The starting design was a nanobody modelled against a bacterial translation initiation factor, lying mainly across two target loops and an adjacent acidic helix.

Target sequence: MSLKRLGGGKAVSIVTGLALETDDLKELCRLLKQKCGVGGTVKDFTIEIQGDKRTIIQTELEKKGFRVKLAGG

Starting design: DVQLQESGGGLVQAGGSLRLSCAASGSLFSAAVVGWWRQAPGKEREFVARIMRSRTTKLADSVKGRFTISIDSAENTLALQMNRLKPEDTAVYYCFAQVFEPYWGQGTQVTVSS

Folding the sequences together gives this model.
């Protein structure tokens, strides 16, 4: 999982490397948006969540049994 | 660290059945997701079925009602029961499991003749 920084102090948390099909990625994205209280999208098998929400995202992924590596921070 | 070995593929007549097995060196119950994808010649890899750690299952629409996915905890194997096979099910079937990076088997060929 990594962080992409946008101008003006904005950021996007990026989740890659999930071997999930498209509907599962969309459902996971919906859960992450709800838990983080922000917007997000699924793009090219990648989940993008507005802001730096890496800690919350890591917690939710670990609840599901994934081990998460933080990169780019 | 996880090794996956598929078996059970082969040639079968349309309407027939096959059972694929995937033996794993690590506990399948500890993975976040385990399942099967397939790849036909000249096509991209296609989702078939998966089991989440929560034990919920999902099958692709193209195989619902015909395929069943299960885990045998005593044998630590992932199974795909394929019934009413069609020529369009012809593909190499790959077992996968994910905790961190996904681990994939080498694939087993399933060929369905008309």
């Amino acid at each position: 999982m990594s962080l992409k920084r946008l101008g003006g102090g904005k950021a996007v948390s990026i989740v890659t490397g999930l071997a999930l099909e498209t509907d599962d990625l969309k459902e996971l994205c919906r859960l992450l948006k709800q838990k983080c209280g922000v917007g997000g999208t699924v793009k090219d098998f990648t989940i993008e969540i507005q802001g730096d929400k890496r800690t919350i995202i890591q917690t939710e992924l670990e609840k599901k049994g994934f081990r998460v590596k933080l990169a780019g921070g | 660290d996880v090794q996956l070995q598929e078996s059970g593929g082969g040639l079968v007549q349309a309407g027939g059945s096959l059972r694929l097995s995937c033996a794993a060196s690590g506990s399948l119950f500890s993975a976040a997701v385990v399942g099967w994808w397939r790849q036909a010649p000249g096509k991209e890899r296609e989702f078939v079925a998966r089991i989440m750690r929560s034990r919920t299952t999902k099958l692709a629409d193209s195989v619902k009602g015909r395929f069943t996915i299960s885990i045998d905890s005593a044998e630590n194997t992932l199974a795909l029961q394929m019934n009413r096979l069609k020529p369009e099910d012809t593909a190499v079937y790959y077992c996968f499991a994910q905790v961190f990076e996904p681990y994939w088997g080498q694939g087993t060929q399933v060929t369905v003749s008309s």

Numbering is sequential along each chain, not an antibody scheme. All structures and binding outcomes were predicted by computation, not measured.

In CDR1, Ala32 and Val33 rested on target Phe66, while framework Trp37 and Phe47 lay against target Glu21. In CDR2, Arg50 and Lys58 formed salt bridges with target Asp24 and Asp23, respectively. CDR3 hydrogen-bonded to the backbone of both target loops. Each candidate was compared with the parent sequence, the best design up to that point.

For the phenylalanine 100 to glycine candidate, predicted binding improved. This CDR3 position gave up packing against target Arg67 and Lys69 and gained a backbone hydrogen bond with target Met1. Glycine's flexibility may have allowed that approach. The mutation was carried forward.

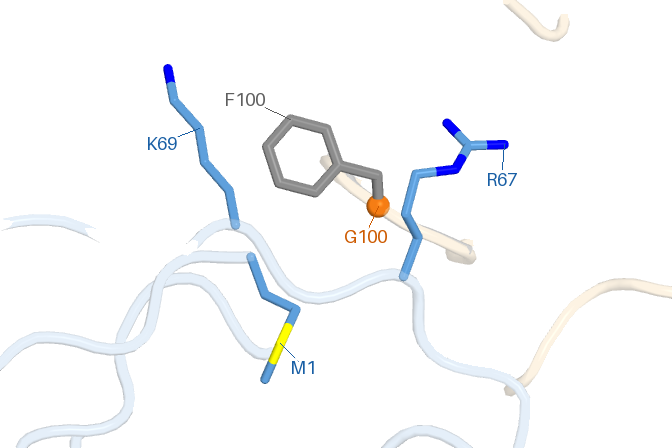
Phenylalanine 100 to glycine is shown with target Met1, Arg67 and Lys69, the old side chain in gray, the new in orange and the target in blue. These views use one predicted model apiece and draw its polar contacts as dashes; some don't hold up in repeat predictions, and the text doesn't count them.

Once methionine 52 to leucine and arginine 53 to histidine were introduced, predicted binding weakened. In CDR2, Leu52 only grazed the target, much as methionine had, while His53 added target Lys64 to the existing contact with Gly65. Val33 lost its packing on target Phe66, a possible cause. Neither mutation was kept.

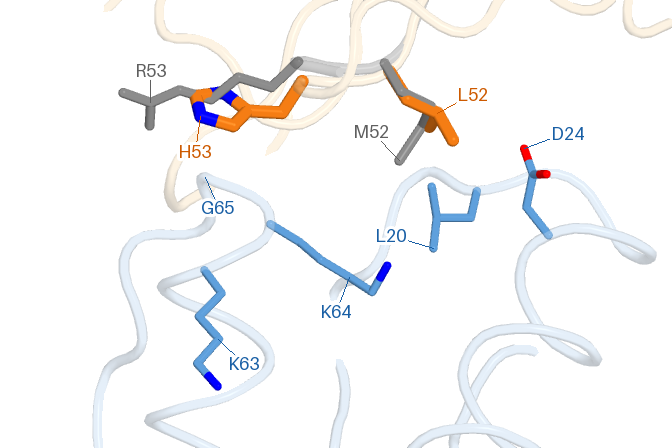
Methionine 52 to leucine and arginine 53 to histidine appear with target Leu20, Asp24, Lys64 and Gly65.

With alanine 32 to leucine and arginine 53 to leucine included, the binder was expected to fall far behind its parent. Both positions had bordered target Gly65, but no reliable binding arrangement emerged to show what had changed. The pair was discarded.

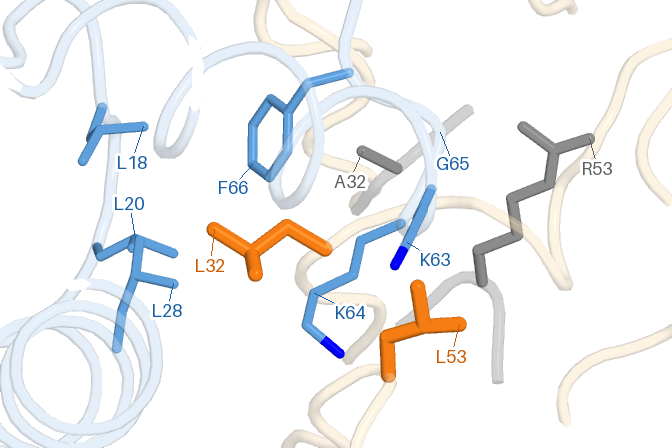
Alanine 32 to leucine and arginine 53 to leucine appear near target Lys64, Gly65 and Phe66.

Methionine 52 to tryptophan with valine 99 to glutamate improved modelled binding. Where methionine had brushed target Leu20, the broad indole ring packed against Leu20, Asp24, Lys64 and Phe66. Glu99 kept the backbone hydrogen bond with target Arg67 and added a salt bridge to it. Either could have contributed, and both entered the parent sequence.

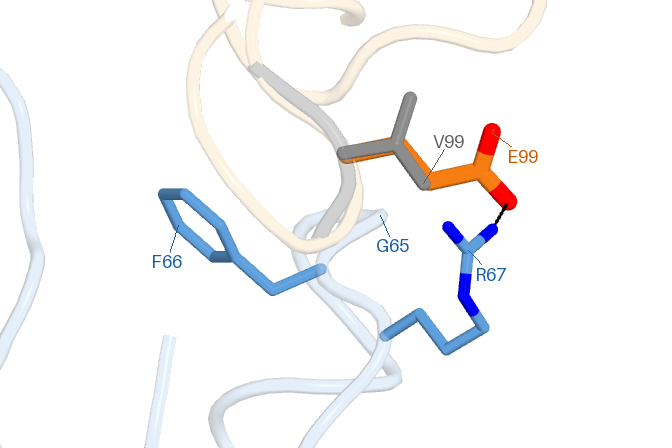
Valine 99 to glutamate is shown with target Gly65, Phe66 and Arg67.

For the candidate combining serine 30 to tyrosine and tryptophan 52 to asparagine, predicted binding was far worse. Position 30 lost its faint contact with target Gly65, and the small, polar Asn52 held none of tryptophan's contacts. That lost packing was a plausible cause, though not tested alone. The parent stood.

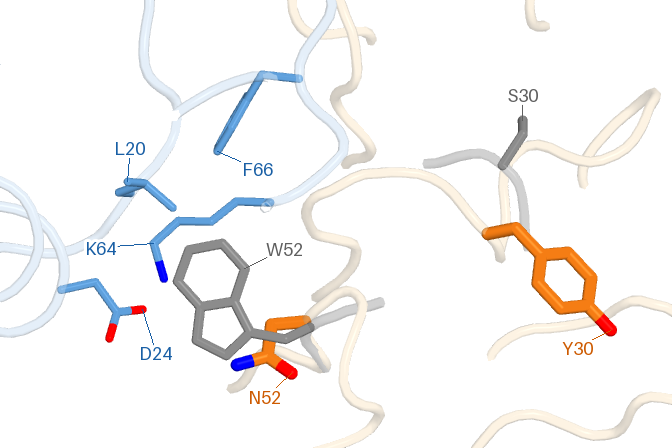
Serine 30 to tyrosine and tryptophan 52 to asparagine appear with target Leu20, Asp24, Lys64 and Phe66.

Once alanine 32 to arginine was introduced, the design became a much weaker binder in the model. Arginine kept alanine's contacts and hydrogen-bonded to the backbone of target Lys64, but Val33 and Gln98 both lost target Phe66, and Pro102 shifted from target Ala19 to Gly17. The mutation seemingly disturbed the surrounding fit and was rejected.

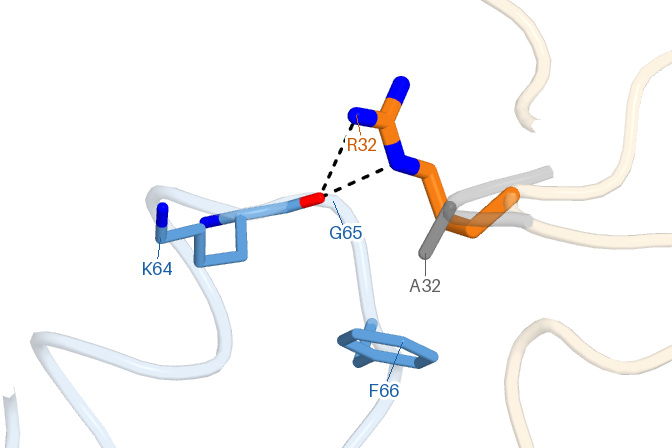
Alanine 32 to arginine is shown with target Lys64, Gly65 and Phe66.

With phenylalanine 96 to leucine and glutamate 99 to threonine included, the binder was predicted to outperform its parent. Leu96 packed on target Ala19 as phenylalanine had. Thr99 lost the salt bridge and packing with target Arg67 but retained the backbone hydrogen bond. These contacts did not explain the gain. Both mutations were carried forward.

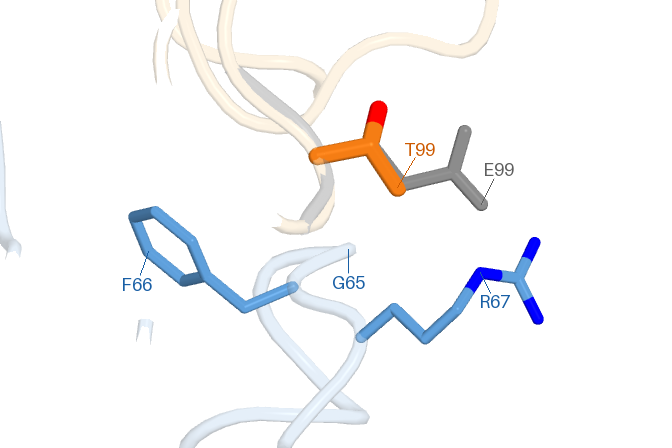
Glutamate 99 to threonine is shown with target Gly65, Phe66 and Arg67.

Threonine 99 to arginine with glycine 100 to leucine worsened computed binding. Arg99 kept the backbone bond but placed a positive charge beside target Arg67. Leu100 packed on target Arg67 and Val68, while both it and Glu101 lost hydrogen bonds to target Met1. Repulsion or the lost bonds could have been responsible, and the pair was dropped.

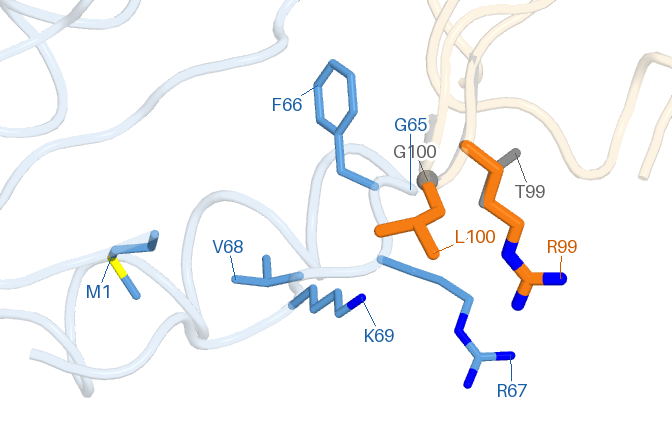
Threonine 99 to arginine and glycine 100 to leucine appear with target Met1, Arg67 and Val68.

For the lysine 58 to arginine candidate, predicted binding was about the same. Lysine had bridged target Glu21 and Asp23, whereas arginine bridged Glu21 and Asp24. This acidic patch apparently accepted either positive side chain. Lysine was retained.

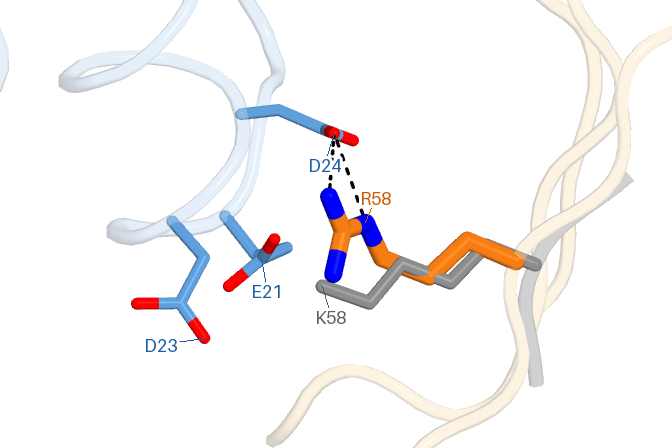
Lysine 58 to arginine is shown with target Glu21, Asp23 and Asp24.

Once tryptophan 52 to tyrosine and lysine 58 to histidine were introduced, expected binding fell sharply. The complex could not be modelled with confidence. Histidine, mostly uncharged at neutral pH, would be a poor replacement in lysine's salt bridges, but its effect was not isolated. Neither mutation was adopted.

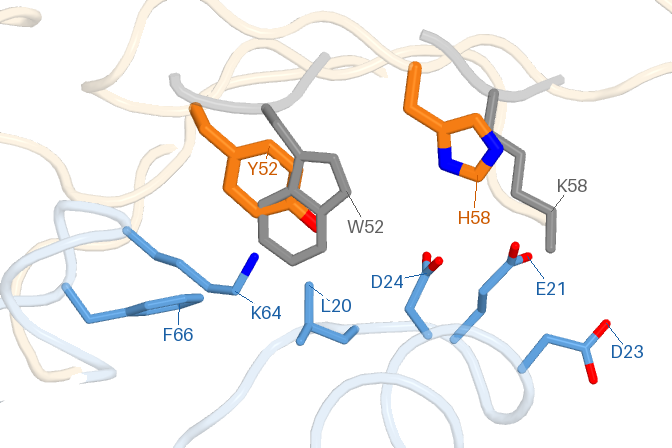
Tryptophan 52 to tyrosine and lysine 58 to histidine appear with target Leu20, Glu21, Asp23, Asp24 and Phe66.

With glutamine 98 to phenylalanine included, the binder was predicted to trail its parent by a wide margin. The ring touched target Met1, Leu18, Ala19, Leu20 and Phe66, but could not replace the amide's hydrogen bonds to the backbone of target Gly17 and Ala19. Val33 and Pro102 also lost packing. Polar anchoring seemed to matter more here than hydrophobic coverage, and glutamine stayed.

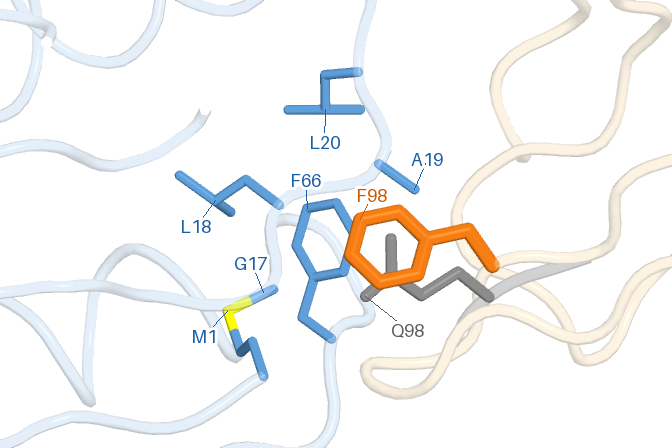
Glutamine 98 to phenylalanine is shown with target Gly17, Leu18, Ala19, Leu20 and Phe66.

Alanine 32 to lysine with arginine 53 to phenylalanine greatly worsened predicted binding. Alanine had sat against target Gly65 and Phe66, while arginine had only skimmed target Lys64 and Gly65. No dependable complex was obtained, leaving the cause unresolved, and the pair was discarded.

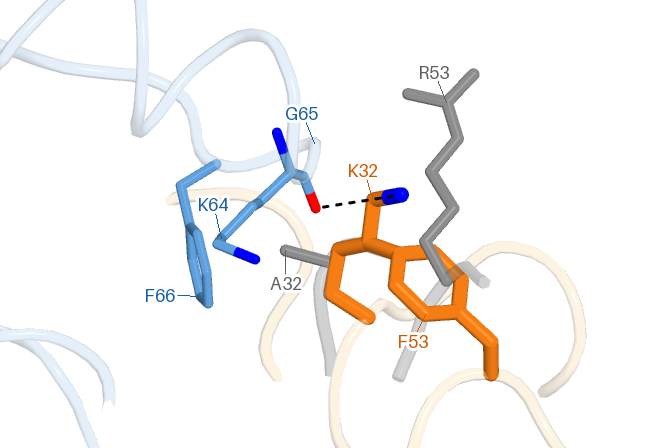
Alanine 32 to lysine and arginine 53 to phenylalanine appear near target Lys64, Gly65 and Phe66.

For the candidate carrying alanine 32 to serine and arginine 50 to histidine, modelled binding was far worse. Ser32 kept its packing and added a hydrogen bond to the backbone of target Lys64. His50 reduced the salt bridge with target Asp24 to a hydrogen bond, and Lys58 moved from target Asp23 to Asp24. Weaker charge pairing may have contributed. The parent was unchanged.

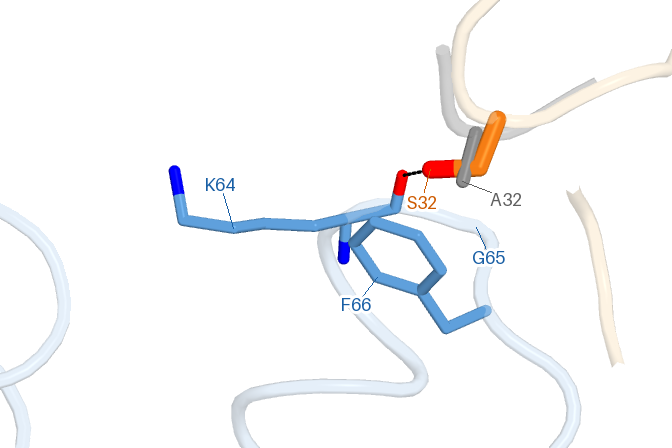
Alanine 32 to serine is shown with target Lys64, Gly65 and Phe66.

Once threonine 99 to tyrosine was introduced, the design was predicted to bind neither more tightly nor more weakly. The backbone bond with target Arg67 persisted and the ring added packing there, while Val33 lost target Phe66. Threonine was kept.

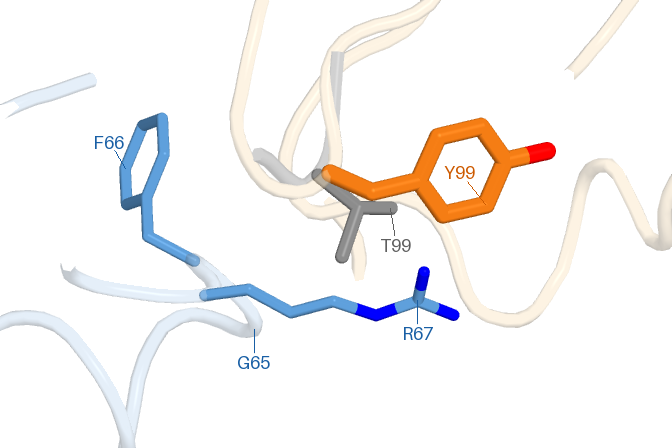
Threonine 99 to tyrosine is shown with target Gly65, Phe66 and Arg67.

With glycine 100 to leucine included alone, the binder was expected to underperform its parent. Leucine again packed on target Arg67 and Val68, while the hydrogen bonds from positions 100 and 101 to target Met1 disappeared. As with the original phenylalanine, packing seemed worth less than reaching Met1. Glycine remained.

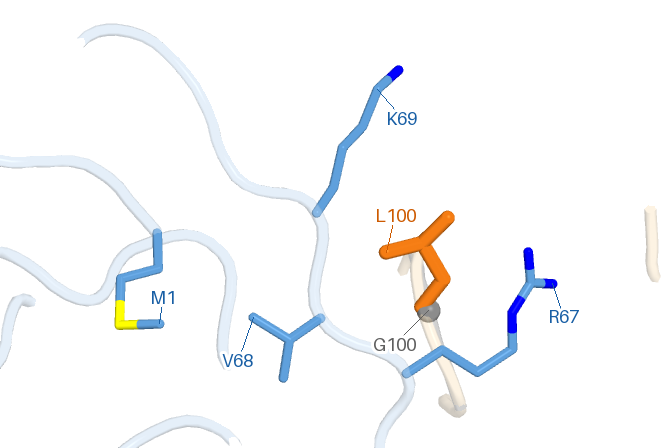
Glycine 100 to leucine is shown with target Met1, Arg67 and Val68.

Arginine 50 to lysine worsened computed binding. Lysine bridged both target Glu21 and Asp24, but Lys58 exchanged target Asp23 for Asp24, and Val33 lost target Leu20. Positive charge alone was apparently insufficient, and the mutation was rejected.

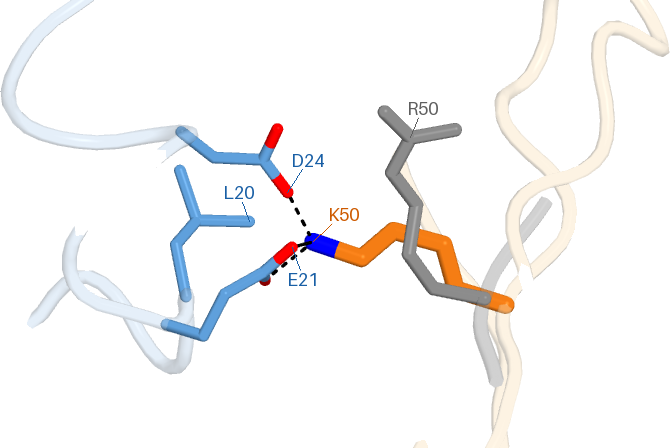
Arginine 50 to lysine is shown with target Leu20, Glu21 and Asp24.

For the candidate combining tryptophan 52 to tyrosine and threonine 99 to glutamate, predicted binding was essentially unchanged. Tyr52 kept target Leu20, lost Phe66 and hydrogen-bonded to Asp24, while Glu99 restored the salt bridge with target Arg67. Tyrosine was thus tolerated in this pairing, hinting that His58 had driven the earlier decline. The parent was retained.

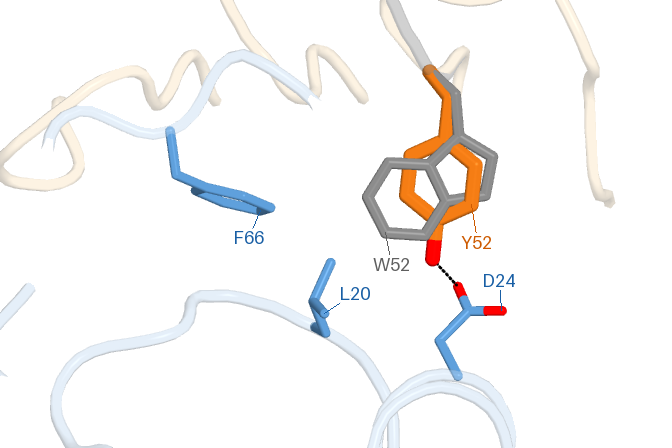
Tryptophan 52 to tyrosine is shown with target Leu20, Asp24 and Phe66.

Once arginine 50 to leucine was introduced, predicted binding weakened. The nonpolar side chain lost the salt bridge and made only glancing contact with target Leu20 and Asp24. Lys58 again left target Asp23 for Asp24, as with every replacement at position 50, suggesting that arginine organized this charge network. The mutation was not kept.

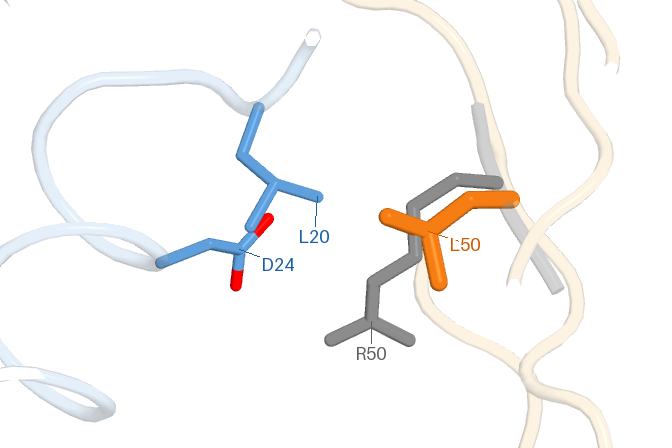
Arginine 50 to leucine is shown with target Leu20 and Asp24.

The best design carried methionine 52 to tryptophan, phenylalanine 96 to leucine, valine 99 to threonine and phenylalanine 100 to glycine. It was predicted to bind far better than the starting design, with a confidently modelled interface.

Final design: DVQLQESGGGLVQAGGSLRLSCAASGSLFSAAVVGWWRQAPGKEREFVARIWRSRTTKLADSVKGRFTISIDSAENTLALQMNRLKPEDTAVYYCLAQTGEPYWGQGTQVTVSS

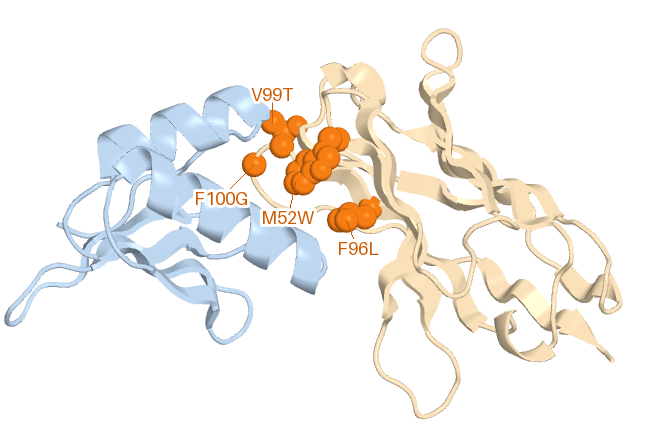
The whole final complex is shown with the target in pale blue, the binder in pale orange and the side chains differing from the start as orange spheres.

Against this target, the predictions favored Arg50 and a positive side chain at binder position 58, facing target Glu21, Asp23 and Asp24. They favored Ala32 and a large aromatic residue at 52 beside the patch around target Leu20 and Phe66, although position 52 was never varied alone. In CDR3, they favored Gln98 for bonding to the target backbone and Gly100 for reaching target Met1. Leu96 sufficed against target Ala19, and position 99, which bonded through its backbone, accepted varied side chains. The changes to avoid were replacing Ala32 or Arg50, removing the charge at 58, and trading the hydrogen bonds at 98 or 100 for hydrophobic bulk.